# Refining a minibinder against an acetyltransferase

The target is [ribosomal protein bS18]-alanine N-acetyltransferase from Actinomycetota.

Target sequence: MTVDVEVVAAEPHDADAIRTLPGLGDSTRRLLDLDLVRDDRCCLVACTGDGELVGFAMGLVQLDEAHVLDLAVATSHRRHGVGTVLLQALLEQVRTRGAGAVTLEVRRSNDAALALYRRVGFAVEGERPRYYPDGEDALLMWRRDPGARD

Starting binder: REFLKGLNYLEVYFALRYELFQAYKKEAEENKEDKKKLKEIQEKYKKKIKLFKKLFFEYVDENYDEIVRKNPSGILDDEILEDLLNIYLFVLNQ

Computed backbone of the complex, before any changes:
């Protein structure tokens, strides 16, 4: 199947549609209006040709540090490459803003997300036991640019 | 502070990270004409961000029962919030 989505910057008026995405983090859903206007955030949406919002990605960049904060894709578009396209766009944005490395936490049980992150170059480098409020462990993953500019 | 009430500890962490970054931006703007000073400010705040992360999560680990295990709502009591704010203020003043 061919993915036909455009990735663009998220805007405050996208919030209601973003909140409908399955798998969006509870904190993201609750705090989205603030996150969409915070200047250390990189927020992207994926839209189909007919204007349907089908994906969301959010990162943080503070000086040389970057973090993938959330990634959500509509169920109807999972396994169509939307998550990969969004994540790759996000990684390029944080690189452009000066980050030489990107980190994230992912639920140990989230095999689909783990597989996605590995495909774009993240590797597990640690874990934080019982990190999530329900007591699930997080895996700590990093993607490091070997030849980042000075 | 009042905007932190009702947040779980991860939400508090990122809210305070945002405030620390705003402190960086303010100091950088005040010195925008001095490239050497701007570099010093950047390096100072890179260190502050790392120190804040270290101290914040060390505190969470030391108080894990009160913050995570025995806290199904995720809502932090005022004592915990005050301690986390004091960690932030300590880092800010380094």
């Amino acid at each position: 199947m061919t993915v036909d989505v455009e990735v663009v910057a998220a805007e405050p008026h996208d919030a209601d549609a973003i909140r409908t995405l399955p798998g969006l983090g509870d904190s993201t859903r609750r705090l989205l209006d603030l996150d969409l206007v915070r200047d250390d955030r990189c927020c992207l949406v994926a839209c189909t040709g007919d204007g349907e919002l089908v994906g969301f990605a959010m990162g943080l960049v503070q000086l040389d540090e970057a973090h993938v904060l959330d990634l959500a894709v509509a169920t109807s578009h999972r396994r169509h490459g939307v998550g990969t396209v969004l994540l790759q766009a996000l990684l390029e944005q944080v690189r452009t803003r000066g980050a030489g490395a990107v980190t994230l936490e992912v639920r140990r049980s989230n095999d689909a997300a783990l597989a996605l992150y590995r495909r774009v170059g993240f590797a597990v480098e640690g874990e934080r036991p019982r990190y999530y409020p329900d007591g699930e462990d997080a895996l700590l993953m990093w993607r490091r640019d070997p030849g980042a500019r000075d | 502070r009042e905007f932190l009430k009702g947040l779980n500890y991860l939400e508090v962490y990122f809210a305070l990270r945002y405030e620390l970054f705003q402190a960086y931006k303010k100091e950088a703007e005040e010195n925008k004409e001095d490239k050497k000073k701007l570099k010093e400010i950047q390096e100072k705040y890179k260190k502050k961000i790392k120190l804040f992360k270290k101290l914040f999560f060390e505190y969470v680990d030391e108080n894990y029962d009160e913050i995570v295990r025995k806290n199904p709502s995720g809502i932090l009591d005022d004592e915990i919030l005050e301690d986390l704010l004091n960690i932030y203020l300590f880092v800010l003043n380094q």

All structures and binding outcomes here are model predictions, not experimental measurements.

## Design 1

What do Leu10→Arg, Phe57→Trp and Val60→Lys do to the starting binder?

They make it more likely to bind, by the model, and carry forward as the running best. Arg10 keeps leucine's packing on target Tyr131 and adds hydrogen bonds to it and the target's Leu69 backbone. Trp57, like phenylalanine, rests against target Arg128 and Tyr131. Unlike valine, Lys60 reaches the target's Arg130 and Tyr131 backbone. The new hydrogen bonds may outweigh those that binder Tyr9 and Tyr64 lose.

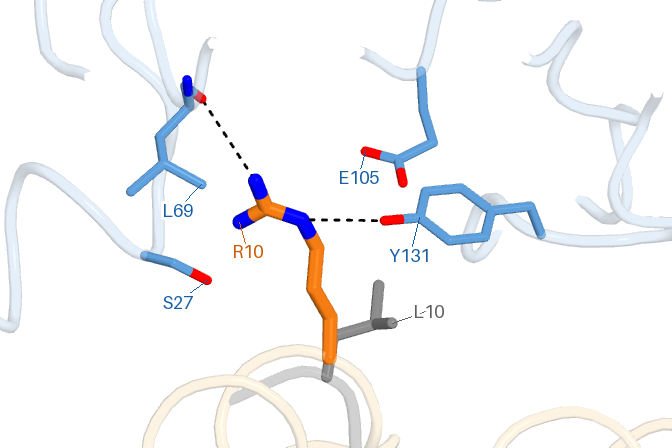
Leu10→Arg (old side chain gray, new orange) with target Ser27, Leu69, Glu105 and Tyr131 in blue. Dashes in these pictures mark polar contacts in a single prediction; the description keeps to bonds found in a majority of the models.

## Design 2

How does the running best respond to Arg10→Glu, Glu11→Asn, Arg17→Glu and Lys46→Leu?

Predicted binding becomes far less likely, so the replacements are dropped. No reliable pose emerges, but neutral side chains cannot keep the salt bridges from binder Glu11 to target Arg30 and binder Lys46 to target Asp64.

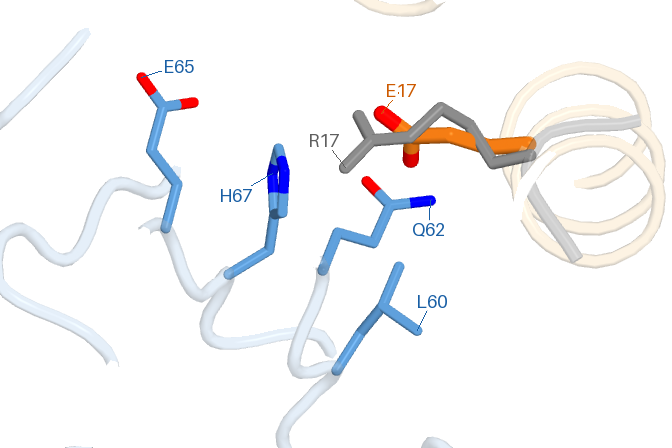
Arg17→Glu with target Leu60, Gln62, Glu65 and His67.

## Design 3

What follows from Arg10→Lys, Glu11→Arg, Gln42→Asn and Tyr64→Arg?

The model rates this design far less likely to bind than the running best. Lys10 loses arginine's hydrogen bonds. Arg11 trades the salt bridge with target Arg30 for one with Asp35, but lies near target Arg38 and Arg41, while Arg64 approaches target Arg130. Repulsion between positive charges plausibly contributes.

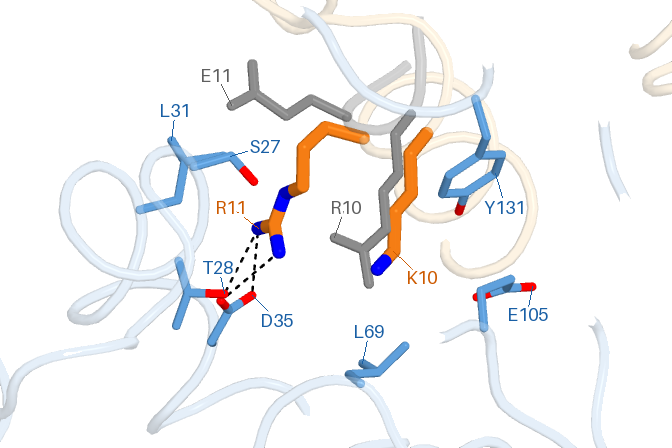
Glu11→Arg and Arg10→Lys with target Ser27, Leu31, Asp35 and Tyr131.

## Design 4

How do Asn8→Gln, Tyr18→Thr, Lys46→His and Trp57→Tyr fare?

Binding is far less likely, by the model, and the running best stands. Thr18 gains hydrogen bonds to target Asp40 and Arg41 but loses tyrosine's packing on Asp40. His46 holds target Asp64 by a hydrogen bond instead of a salt bridge. The new polar contacts may not repay these losses.

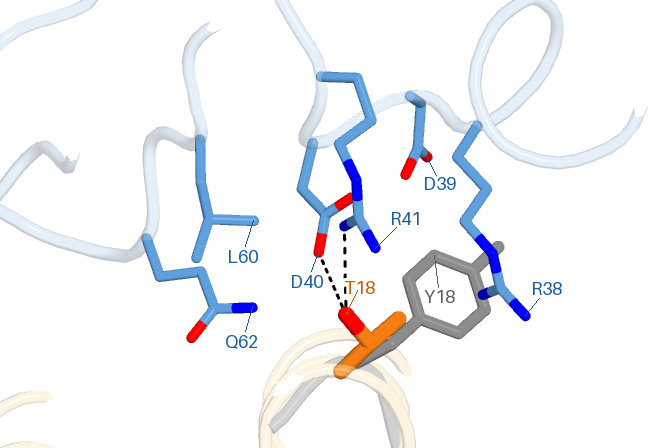
Tyr18→Thr with target Arg38, Asp40 and Arg41.

## Design 5

What happens with Arg10→Ser, Glu11→Ala, Tyr18→Lys and Tyr45→Trp?

The design is predicted to be much less likely to bind and is discarded. Its placement is uncertain. Serine and alanine probably cannot replace the bonds of Arg10 and Glu11, and Lys18 would bring positive charge beside target Arg38.

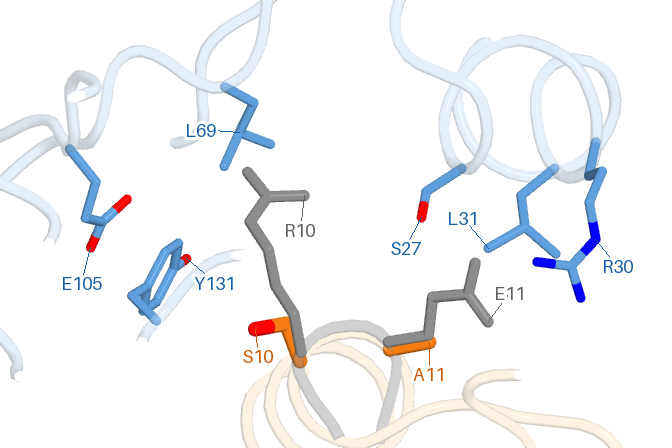
Arg10→Ser and Glu11→Ala, laid onto the earlier design's pose, with target Ser27, Arg30 and Tyr131.

## Design 6

Do Phe14→Asn, Gln42→Asn and Tyr64→Phe help or hurt?

By the model, they leave the binder far less likely to bind. Phe14 lies against target Leu60, His67 and Leu69, whereas small, polar Asn14 makes no lasting contact. Uncovering this largely hydrophobic patch is a likely cause, although Asn42 also withdraws from target Leu63. Phe64 retains packing on target Arg130.

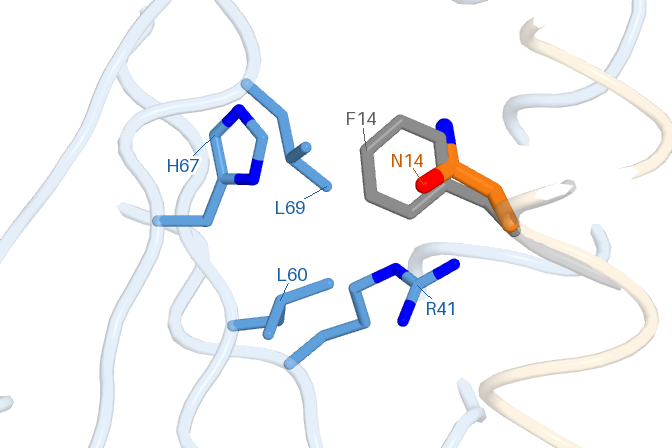
Phe14→Asn with target Leu60, His67 and Leu69.

## Design 7

What is the effect of Arg17→His, Phe21→Leu and Tyr24→Phe?

Modelled binding is far less likely than for the running best. Yet His17 keeps hydrogen bonding to target Gln62, Leu21 still meets target Asp40 and Gln62, and Phe24 stays on target Leu63. Binder Lys25 and Gln42 lose some packing, but the contacts do not explain so large a drop.

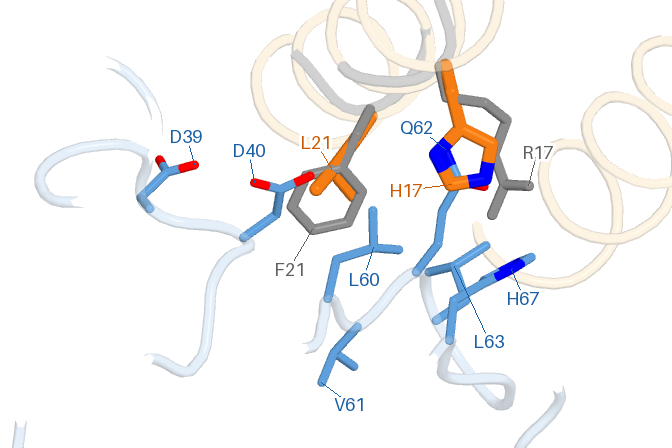
Arg17→His and Phe21→Leu with target Asp40, Leu60 and Gln62.

## Design 8

Where do Phe21→Tyr, Lys60→Arg, Asp77→Ser and Leu81→Ile leave the binder?

It is about as likely to bind, by the model, so the running best stays. Tyr21 preserves ring packing on target Asp40 and Gln62. Arg60 shifts its hydrogen bonds along the target backbone to Pro129 and Arg130. Binder positions 77 and 81 have no persistent target contact before or after.

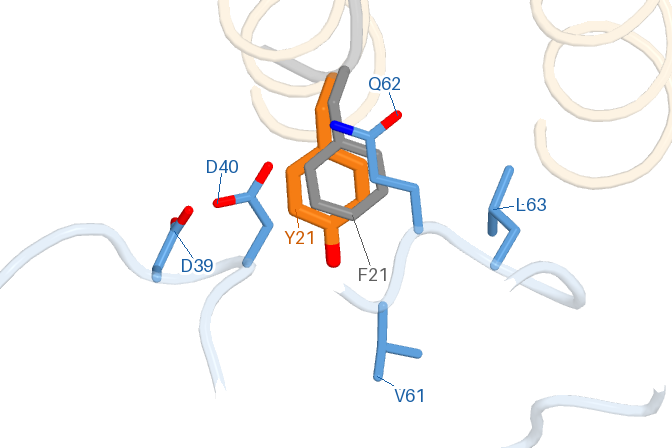
Phe21→Tyr with target Asp39, Asp40 and Gln62.

## Design 9

What comes of Arg17→Pro, Phe21→Tyr and Lys53→Glu?

The model judges binding less likely, and none is kept. Pro17 gives up arginine's hydrogen bonds to target Gln62 and may distort the binder's first helix. Tyr21 slips from target Gln62 toward Asp39. Position 53 switches salt-bridge partners from target Glu65 to Arg128.

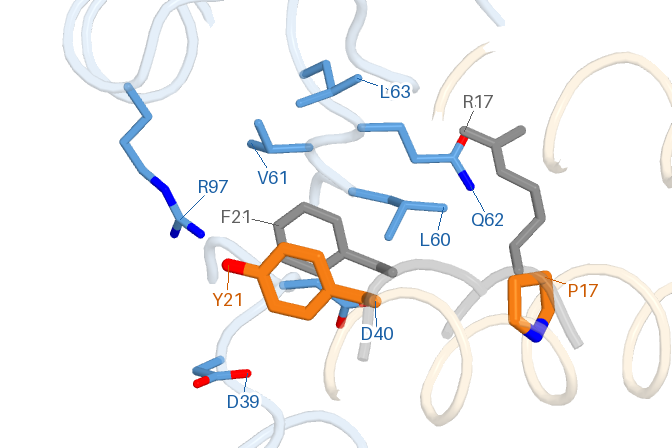
Phe21→Tyr and Arg17→Pro with target Asp39, Asp40 and Gln62.

## Design 10

How does a design with Glu11→Leu, Arg17→His, Lys25→Pro and Ile49→Gly compare?

It is far less likely to bind than the running best, by the model. Without a dependable structure, reasons are tentative: Leu11 and Pro25 cannot form salt bridges with target Arg30 and Asp39, and proline and glycine tend to destabilize helices.

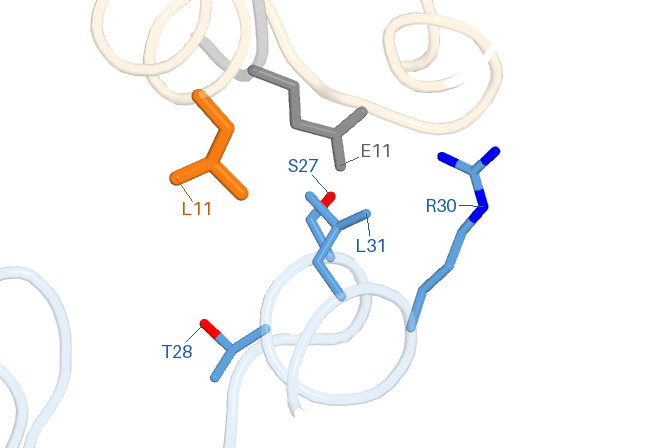
Glu11→Leu with target Ser27, Arg30 and Leu31.

## Design 11

What do Glu11→Lys, Phe14→Gln, Arg17→Asn and Asp61→Thr bring?

Binding becomes much less likely in the prediction, and the running best holds. Lys11 loses glutamate's bonds to target Ser27 and Arg30, Gln14 only grazes target Leu69, and binder Arg10 leaves target Tyr131. Thr61's new hydrogen bond to the target's Pro129 backbone apparently cannot compensate.

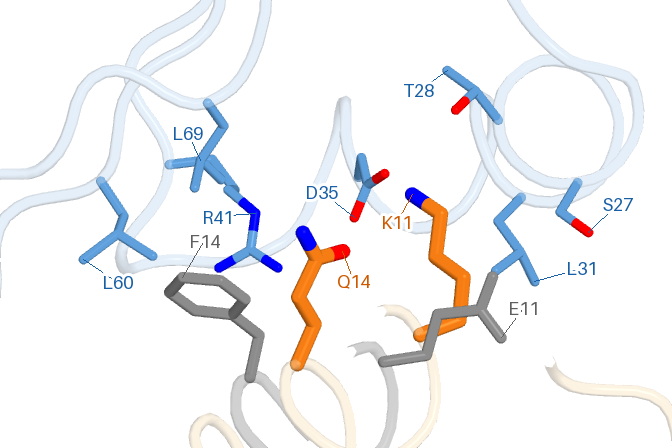
Glu11→Lys and Phe14→Gln with target Ser27, Leu31, Arg41 and Leu69.

## Design 12

How do Arg10→Gln, Phe14→His, Arg17→Tyr and Phe21→Ile perform together?

The model finds the result far less likely to bind. Gln10 no longer reaches the target's Leu69 backbone, Tyr17 hydrogen bonds to target Glu65 instead of Gln62, and Ile21 leaves target Asp40 and Gln62 for Leu63. His14 keeps phenylalanine's partners, though its more polar ring may suit them less.

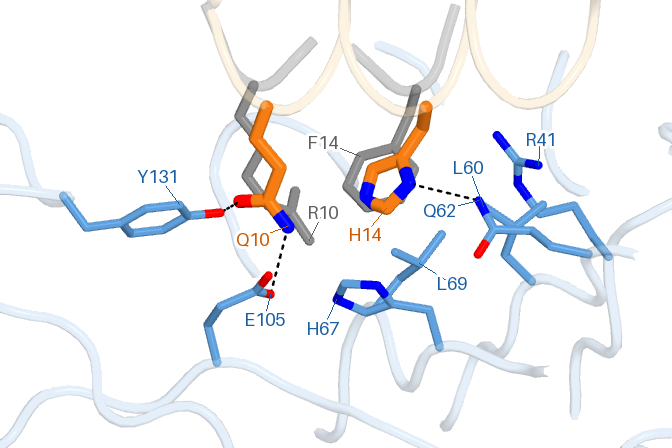
Phe14→His and Arg10→Gln with target Leu60, His67, Leu69 and Tyr131.

## Design 13

What changes with Tyr18→Leu, Ile49→Met and Trp57→His?

Predicted binding is far less likely, and the design is set aside. Leu18 keeps target Arg38 but loses Asp40, while His57 keeps target Arg128 but loses Tyr131. Giving up broad aromatic surfaces seems to cost more than Met49 gains against target Gln62.

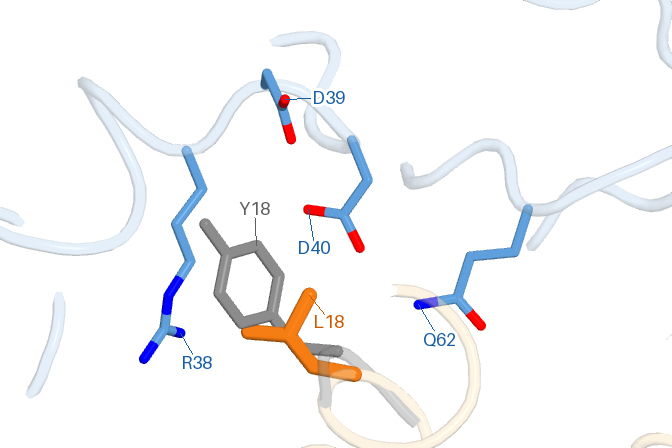
Tyr18→Leu with target Arg38, Asp39 and Asp40.

## Design 14

What results from Glu11→Ser, Arg17→Lys and Trp57→Phe?

Compared with the running best, the design is far less likely to bind, by the model. Lys17 and Phe57 preserve their predecessors' contacts. Ser11 still hydrogen bonds to target Ser27 but loses the target's Arg30 salt bridge and Leu31 packing, making it the likeliest cause.

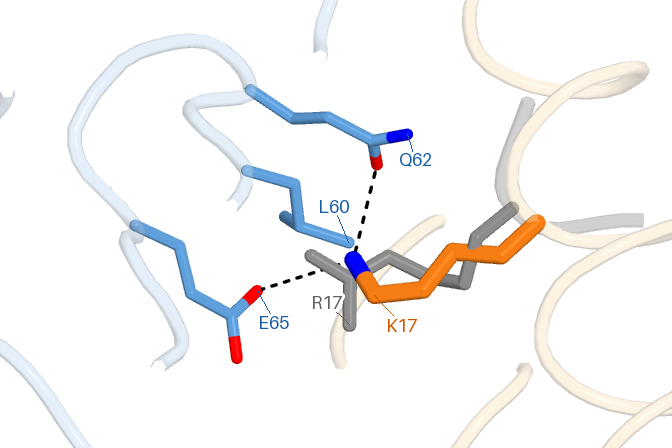
Arg17→Lys with target Leu60, Gln62 and Glu65.

## Design 15

How do Arg17→Lys, Ile49→Phe, Lys53→Glu and Ile80→Glu fare?

The design is more likely to bind, by the model, and becomes the running best. Phe49 presses against target Gln62 and Leu63, which isoleucine only brushes. Glu53 pairs with target Arg128 instead of Glu65, and binder Tyr9 gains hydrogen bonds to the target's Arg130 and Tyr131 backbone. These gains may offset Lys17's retreat from target Gln62 and Arg10's lost hydrogen bond to target Tyr131. Glu80 stays off the interface, and no replacement can be credited alone.

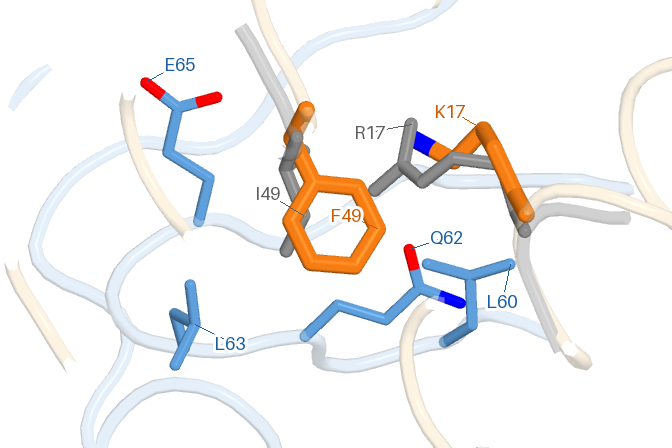
Arg17→Lys and Ile49→Phe with target Gln62, Leu63 and Glu65.

## What the target wants

Design 15 is the overall best, combining its replacements with those of design 1, and is predicted more likely to bind than the start.

Final binder: REFLKGLNYREVYFALKYELFQAYKKEAEENKEDKKKLKEIQEKYKKKFKLFEKLFWEYKDENYDEIVRKNPSGILDDEELEDLLNIYLFVLNQ

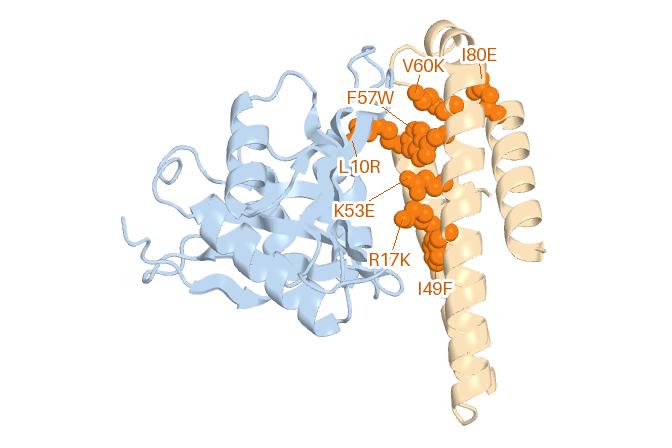
The final complex, target pale blue and binder pale orange, with side chains changed from the start as orange spheres.

On the binder's first helix, the predictions favor a long arginine at 10 against target Tyr131, glutamate at 11 for target Ser27 and Arg30, a hydrophobic ring at 14 on target His67 and Leu69, and tyrosine at 18 across target Arg38 and Asp40.

On the second helix, they favor aromatic side chains at 49, against target Gln62 and Leu63, and at 57, against target Arg128 and Tyr131. Glutamate at 53 suits target Arg128, and a long basic side chain at 60 reaches the target backbone around Arg130.

They disfavor removing Glu11's charge, making position 14 polar, losing Tyr18's ring, crowding target arginines with positive side chains, and putting proline in helices. Because the replacements come in groups, each preference remains an inference.